The target was an Hpt domain-containing protein from Brevundimonas.

Target sequence: MSADALEPLRLRFRQRAGEESRHLADALARGDISEIERLAHGLAGVAGLFGFADIGALALEIDGEFARGEALSLDKVRALIIALEGLSPYS

Starting nanobody, numbered sequentially rather than by an antibody scheme: QVQLQESGGGLVQPGGSLRLSCAASGDISSINSYGWYRQAPGHQRELVAVKSGNRPGAYTESVKGRFTISRDNARKMVYLQMNSLKPEDTAVYYCNARRSIGGGPAREYAFYWGQGTQVTVSS

Co-folded model of the target and the binder:
């Protein structure tokens, strides 16, 4: 897949990053660990591919903790929230 | 209604251990998760640990490896085992329960809080 074919997806990702950040923050505030897993898994699949390496790495670390049955770091989730917010034009 | 009652707080020396208990009663069959929060004087209340279903607990980094949240469904108890306690762990600790109200993408939640139990770590 060429870089040009990915550009519309990168733009959409950036435009929605604030919404994703709010979804994660809400899940964290409510202790909804299953929702955090789902959101991180989705981000791990796409963010690095679209060139958002910091977001992709954090999402992969969180997703990995779930996949290995390890204790989740709340601080990594907070870091992911901040990184997504930083992409949003409205944060 | 859901009622939460904490116990097990107290005064302990640095390096010591305490186990906090939270007894849950009332309509608890629909509780999604339990958590422990703490509030030190002059600070905002912070989430320390969360237990949701059978998943391993989630922790803030400053307590990870030292604190363990666990749940006994038969006894309707939630615990926080606190080892290697430090003076910065001094706070009022609150048990929290969360229930999902309705479905869909705009999830609403009811929160229930205990009265808190004081933990003081002092040499």
């Amino acid at each position: 897949m060429s870089a040009d074919a990915l550009e519309p997806l990168r733009l959409r990702f950036r435009q929605r990053a604030g919404e994703e950040s709010r979804h994660l923050a809400d899940a964290l505030a409510r202790g909804d660990i299953s929702e955090i897993e789902r959101l991180a898994h989705g981000l791990a699949g796409v963010a690095g591919l679209f060139g958002f390496a910091d977001i992709g790495a954090l999402a992969l670390e969180i997703d990995g903790e779930f996949a290995r049955g390890e204790a989740l770091s709340l601080d990594k989730v907070r870091a992911l929230i901040i990184a997504l917010e930083g992409l949003s034009p409205y944060s | 209604q859901v009622q939460l009652q904490e116990s097990g707080g107290g005064l302990v020396q640095p390096g010591g251990s305490l186990r906090l208990s939270c007894a849950a009663s009332g309509d608890i069959s629909s509780i999604n998760s339990y958590g422990w929060y703490r509030q030190a004087p002059g600070h905002q209340r912070e989430l320390v640990a969360v237990k949701s279903g059978n998943r391993p607990g989630a922790y803030t980094e400053s307590v990870k490896g030292r604190f363990t949240i666990s749940r006994d469904n038969a006894r309707k108890m939630v615990y926080l085992q606190m080892n290697s306690l430090k003076p910065e762990d001094t706070a009022v600790y609150y048990c929290n329960a969360r229930r999902s109200i309705g479905g869909g993408p705009a999830r609403e939640y009811a929160f229930y809080w205990g009265q808190g139990t004081q933990v003081t770590v002092s040499s």

All structures and binding effects described here were predicted by computation, and none is an experimental result.

The first mutant combined Gly57Arg in CDR2 with Tyr109Ser in CDR3. Gly57 had shared a backbone hydrogen bond with target Leu72, while Tyr109 had rested against target Arg30 and hydrogen-bonded to target Asp32. Predicted affinity was essentially unchanged, and the starting design remained the incumbent. Arg57 kept the bond, which needs no side chain, whereas Ser109 made no lasting contact. Binder Leu47 gained a backbone hydrogen bond to target Arg78, and binder Arg98 lost its bond to the Arg30 backbone.

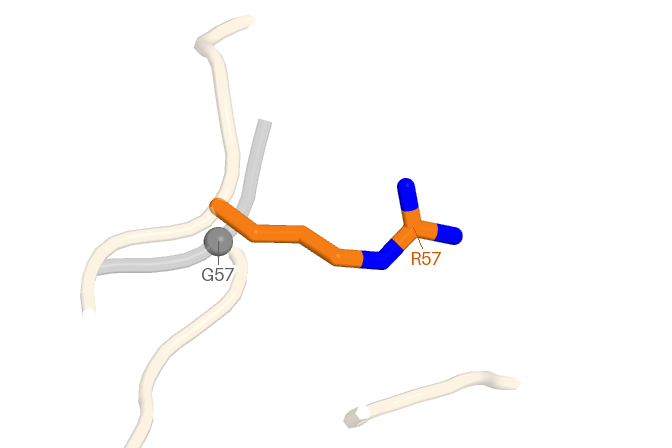
Gly57Arg, with no target residue near enough to draw; close-ups show old side chains in gray, new ones in orange and target residues in blue. Throughout, dashed lines are the polar contacts of just the one model drawn; some don't hold up in repeat predictions, and the text doesn't count them.

Tyr109His changed that tyrosine alone, the neighbor of target Arg30 and Asp32. The modelled interface neither improved nor deteriorated, so the incumbent stayed. Histidine kept neither contact, suggesting that they had contributed little.

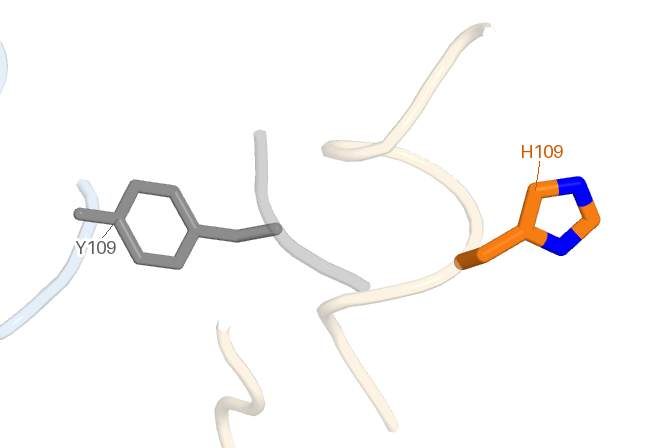
Tyr109His, with the old binder laid onto the new pose and no target residue within drawing range.

Arg98Lys and Glu108Leu came together in CDR3. Arg98 had lain against target Arg30 and Asp32 and hydrogen-bonded to the Arg30 backbone; Glu108 had no steady partner. This mutant was expected to be a stronger binder and became the incumbent. Lys98 settled against target Ala29 and Arg30, binder Ser33 reached target Gly31, and binder Tyr109 lost its bond to Asp32. Leu108 made no stable contact. The slimmer lysine may have fitted better, but neither replacement was tested alone.

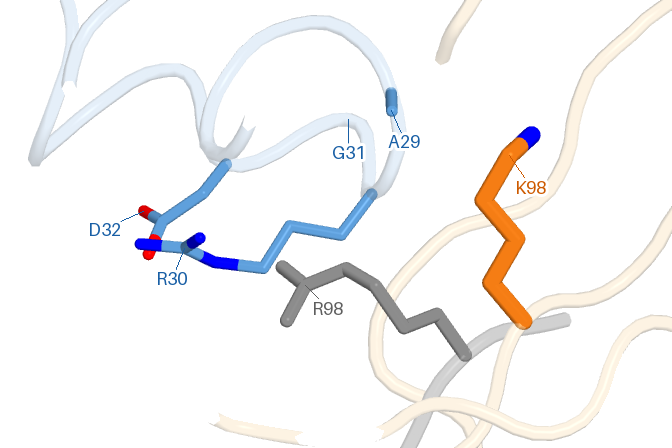
Arg98Lys beside target Ala29, Arg30, Gly31 and Asp32.

Asn32Leu altered a CDR1 residue that had no consistent contact with the target. Predicted affinity was higher, and the replacement was carried forward. Leu32 lay against target Arg30, probably exploiting the hydrocarbon stretch of the arginine side chain. Binder Ser52 traded its packing on target Ile33 for hydrogen bonds to the backbone of Gly31 and Ile33, while binder Arg55 lost a bond to target Ser34 and reached target Phe66.

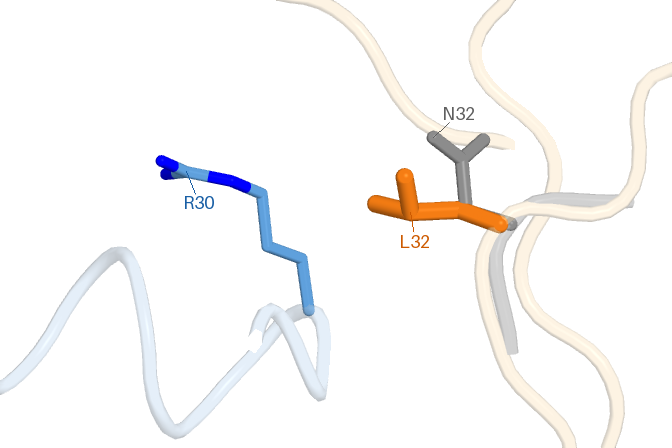
Asn32Leu beside target Arg30.

Gly104Pro changed a CDR3 residue with no lasting target contact. The mutant was expected to bind about as well as the incumbent, which was retained. Proline also found no partner, and binder Arg55 slipped off target Phe66. The loop apparently tolerated a stiffer residue here without benefiting.

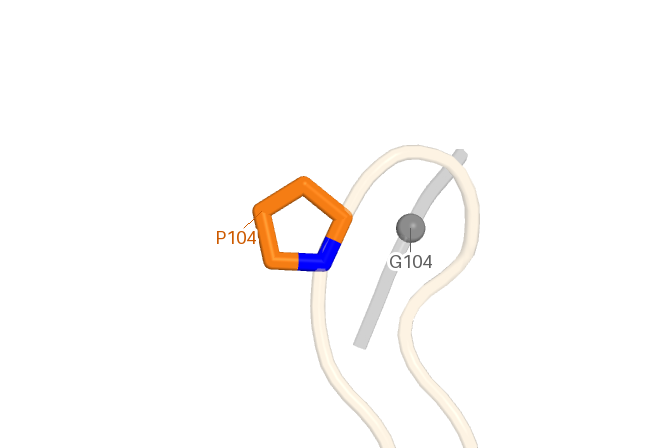
Gly104Pro, with no target residue close enough to show.

Leu32Glu was paired with Ser33Asn in CDR1. Leu32 had leaned on target Arg30, and Ser33 had bonded to the Arg30 backbone and touched target Gly31. The modelled interface deteriorated sharply. Glu32 formed no steady contact, despite the nearby positive charge. Asn33 added a hydrogen bond to the Gly31 backbone, but binder Ser52 lost both of its backbone partners. Losing the leucine's nonpolar contact was a plausible cause, although the asparagine may have contributed.

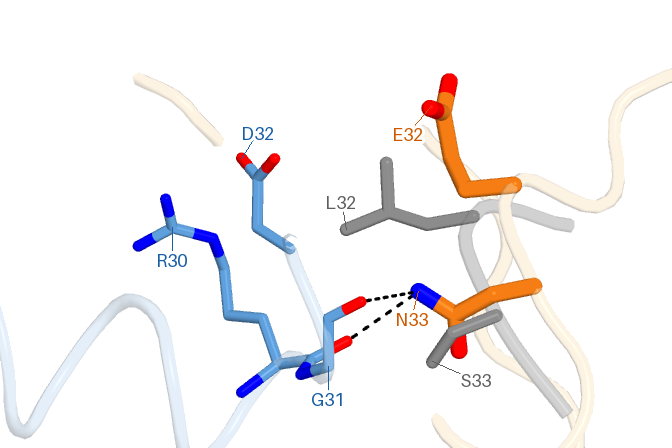
Ser33Asn and Leu32Glu near target Arg30, Gly31 and Asp32.

In CDR2, Ala58Val was combined with Tyr59Arg. Ala58 had nestled against target Leu72 and Leu74; Tyr59 had covered target Ala71 and made backbone hydrogen bonds with both leucines. Predicted affinity was far lower, and no reliable pose emerged. Branching at 58 or loss of the ring at 59 may have disturbed this close pairing of backbones.

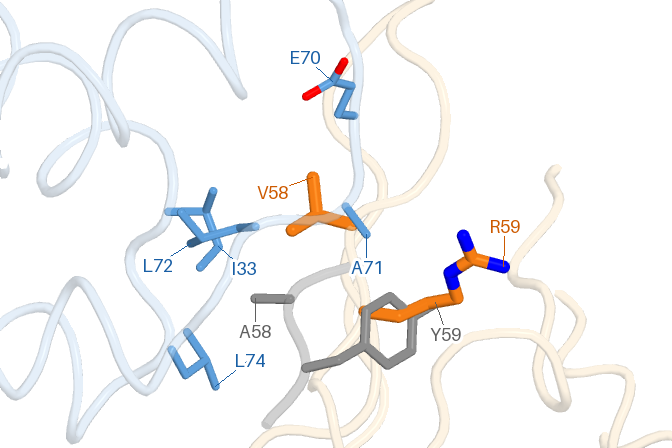
Tyr59Arg and Ala58Val with target Ile33, Glu70, Ala71, Leu72 and Leu74.

Leu32Phe in CDR1 accompanied Val50Phe and Gly57Asn in CDR2. Leu32 had touched target Arg30, Val50 had grazed target Gly31, Ile33 and Leu74, and Gly57 had bonded to the target Leu72 backbone. The mutant was expected to be a much weaker binder and could not be placed with confidence. Crowding by the larger side chains was possible, but no single replacement could be blamed.

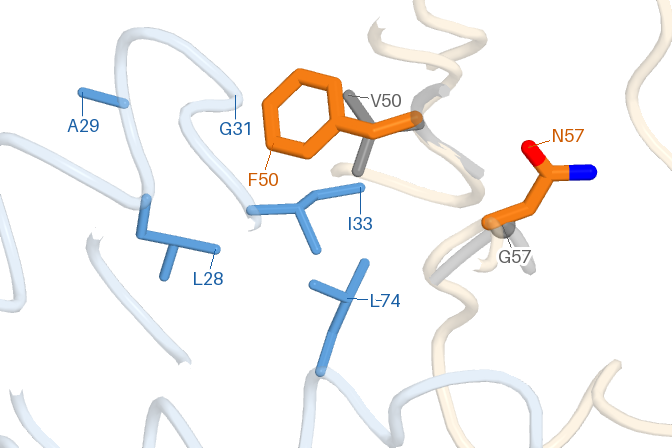
Val50Phe and Gly57Asn with target Leu28, Ala29, Gly31, Ile33 and Leu74.

Leu32Tyr, made alone, exchanged the leucine resting on target Arg30 for an aromatic residue. Predicted affinity fell steeply. Tyr32 held no steady contact, and no other contact changed, suggesting that the leucine's own fit mattered and a rigid ring could not reproduce it.

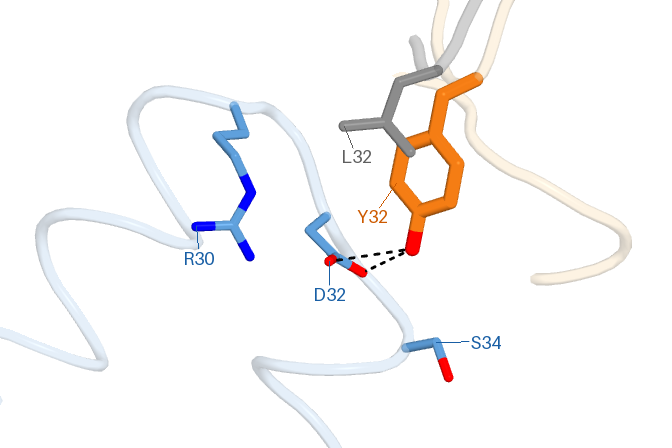
Leu32Tyr near target Arg30, Asp32 and Ser34.

Val50Thr was joined by Phe111Ile in CDR3. Both original residues had made only glancing contacts, Val50 with target Gly31, Ile33 and Leu74, and Phe111 with target Ala29. The modelled interface became much worse. Thr50 brushed the same residues, Ile111 had no stable partner, and binder Arg55 left target Phe66. These small shifts did not explain so large a loss, though a hydroxyl may have suited the nonpolar surroundings of position 50 poorly.

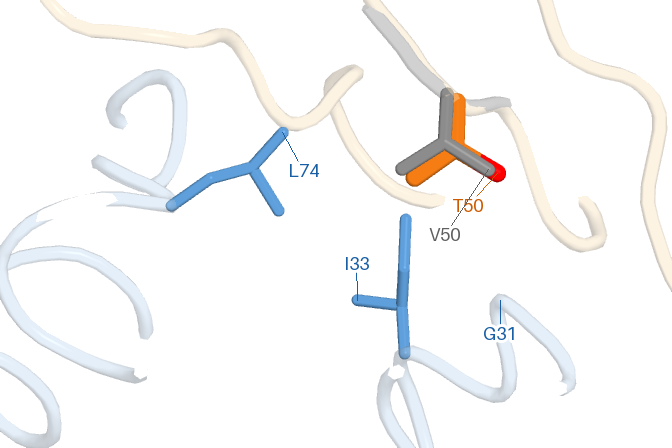
Val50Thr beside target Gly31, Ile33 and Leu74.

Ser33Leu, Val50Trp and Gly57Leu enlarged three side chains at once. Ser33 had engaged the target's Arg30 backbone and Gly31, Val50 had skimmed target Gly31, Ile33 and Leu74, and Gly57 had paired with target Leu72. A far weaker binder was expected, with no trustworthy pose. Leucine could not supply serine's hydroxyl, and tryptophan may have been too large for its site, but the effects could not be separated.

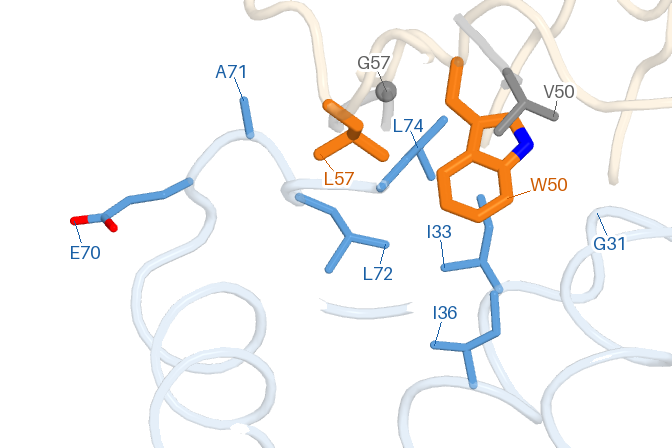
Val50Trp and Gly57Leu with target Gly31, Ile33, Ile36, Glu70, Ala71, Leu72 and Leu74.

Leu32Trp put the largest aromatic side chain where leucine had met target Arg30. Predicted affinity was much lower. Trp32 lay against target Asp32 instead, and binder Arg55 lost touch with target Phe66. As with tyrosine, the Arg30 contact disappeared, so shape seemed to matter more than added surface.

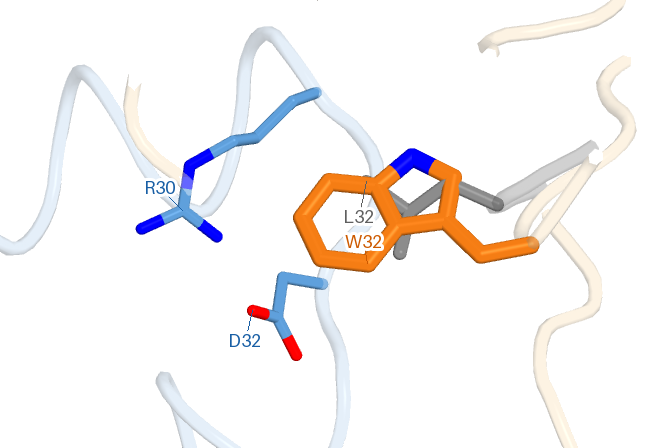
Leu32Trp near target Arg30 and Asp32.

Tyr34Trp, Arg55Lys and Tyr109Gly changed one residue in each CDR. Tyr34 had no steady contact; Arg55 had touched target Ile33 and Phe66 and formed a salt bridge with target Glu37; Tyr109 had rested on target Arg30. The modelled interface improved, and this mutant became the incumbent. Lys55 kept the salt bridge and the Ile33 contact, while neither Trp34 nor Gly109 held onto the target. The binder's Ala106 gained a backbone hydrogen bond to Arg30, its Thr60 bonded to target Asp75, and its Lys64 reached target Ser73. Glycine may have let CDR3 settle closer, although the gain belonged to the three replacements together.

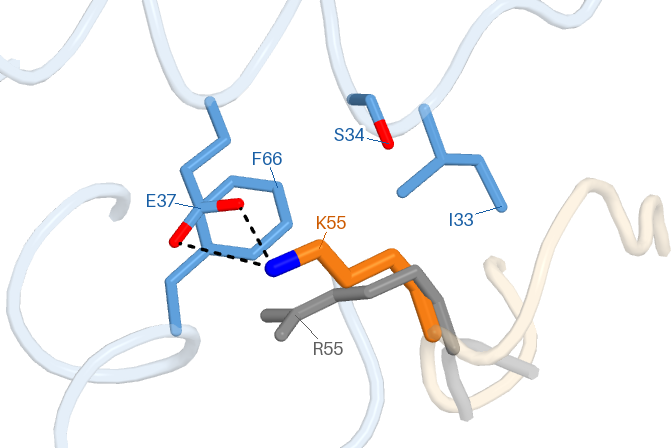
Arg55Lys with target Ile33, Ser34, Glu37 and Phe66.

Val50Thr was then made alone, at a valine that now lay against target Gly31. The mutant was expected to be a much weaker binder. It adopted a different pose, with Thr50 touching and hydrogen-bonding to target Ser34 and Glu37. Since threonine is about the size of valine, polarity was the likely problem, which also fitted the earlier Thr50 mutant.

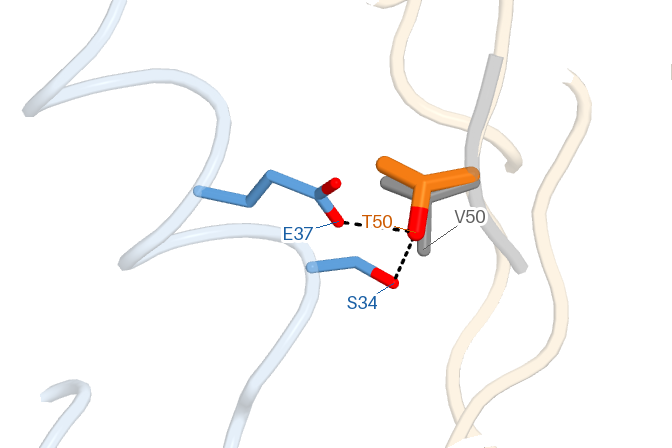
Val50Thr beside target Ser34 and Glu37, with the old binder laid onto the new pose.

Leu32Asp was combined with Ser33Asn. Leu32 had by now contacted both Arg30 and Asp32 of the target, and Ser33 still engaged the Arg30 backbone and Gly31. Predicted affinity dropped greatly. Asn33 preserved the serine's contacts, but the new aspartate found no partner, and binder Ser52 and Ala106 lost their hydrogen bonds to the target. Like glutamate, it removed a nonpolar contact and may have been repelled by target Asp32, though both acids were tested only alongside Asn33.

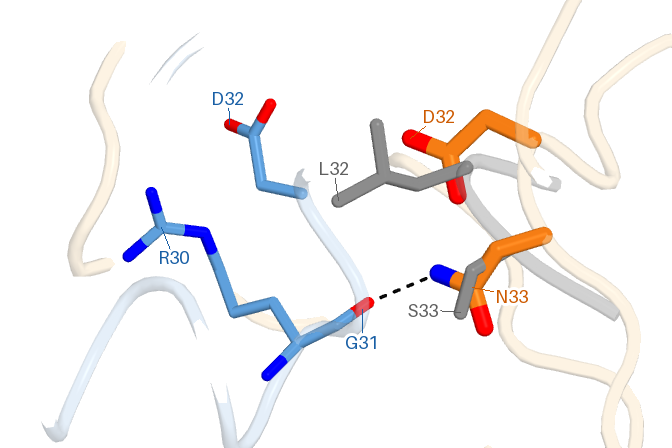
Ser33Asn and Leu32Asp near target Arg30, Gly31 and Asp32.

Pro56Tyr, Gly57Thr and Ala58Ile rewrote a stretch of CDR2. On the target, Pro56 had touched Gly69 and Glu70, Gly57 had bonded to Leu72, and Ala58 had sat against Leu72 and Leu74. The modelled interface deteriorated severely, leaving no dependable pose. Losing proline's rigidity or adding branched side chains may have disrupted the backbone pairing.

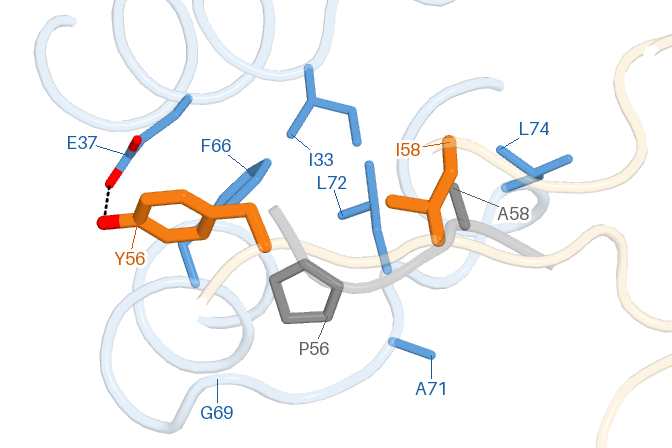
Pro56Tyr and Ala58Ile with target Ile33, Glu37, Phe66, Gly69, Ala71, Leu72 and Leu74.

Gly57Asp and Tyr59Arg came with Leu108Val. Gly57 and Tyr59 had supplied backbone bonds to target Leu72, Tyr59 had also engaged target Ala71 and Leu74, and Leu108 had come to rest on target Arg30. Predicted affinity was far lower, and the pose was uncertain. Both mutants containing Arg59 had lost a reliable pose, casting suspicion on that replacement without isolating it.

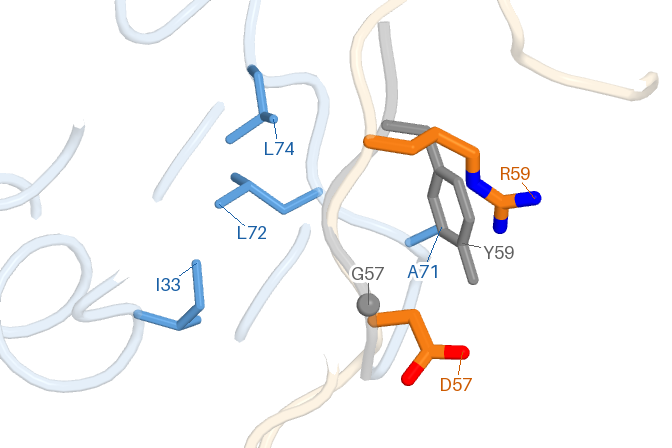
Tyr59Arg and Gly57Asp with target Ile33, Ala71, Leu72 and Leu74.

The best design overall carried Asn32Leu, Tyr34Trp, Arg55Lys, Arg98Lys, Glu108Leu and Tyr109Gly. It was expected to be a much stronger binder than the starting nanobody, and its interface was modelled with confidence.

Final sequence: QVQLQESGGGLVQPGGSLRLSCAASGDISSILSWGWYRQAPGHQRELVAVKSGNKPGAYTESVKGRFTISRDNARKMVYLQMNSLKPEDTAVYYCNAKRSIGGGPARLGAFYWGQGTQVTVSS

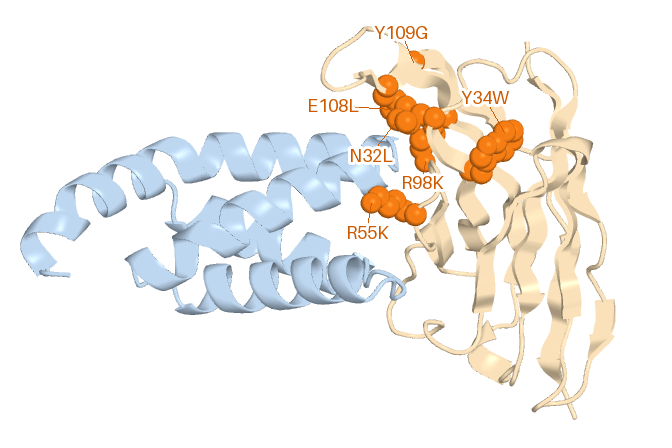
The whole final complex, with the target pale blue, the binder pale orange and side chains that differ from the start as orange spheres.

The predictions favored a binder that gripped two parts of this target. Around target Arg30 and Gly31, they favored flexible side chains with hydrocarbon surface: binder Leu32, the only replacement shown to help on its own, together with Lys98 and Leu108. Small hydroxyl-bearing residues, binder Ser33 and Ser52, bonded to the target backbone there. Position 50 preferred nonpolar valine, and a positive residue at 55 paired with target Glu37.

Along target Gly69 to Asp75, the favored designs kept Pro56, Gly57, Ala58 and Tyr59, with backbone bonds to Leu72 and Leu74. Framework residues supported them: Leu47 against target Leu74, Thr60 and Glu61 bonding to target Asp75 and Ser73, and Lys64 pairing with target Glu65. Binder positions 104 and 109 tolerated change, and 57 accepted arginine in one mutant.

The predictions argued against aromatic residues at binder position 32 and threonine at 50. On the less direct evidence of combined replacements, they also disfavored acids at 32, rings at 50, branched side chains at 58 and arginine at 59.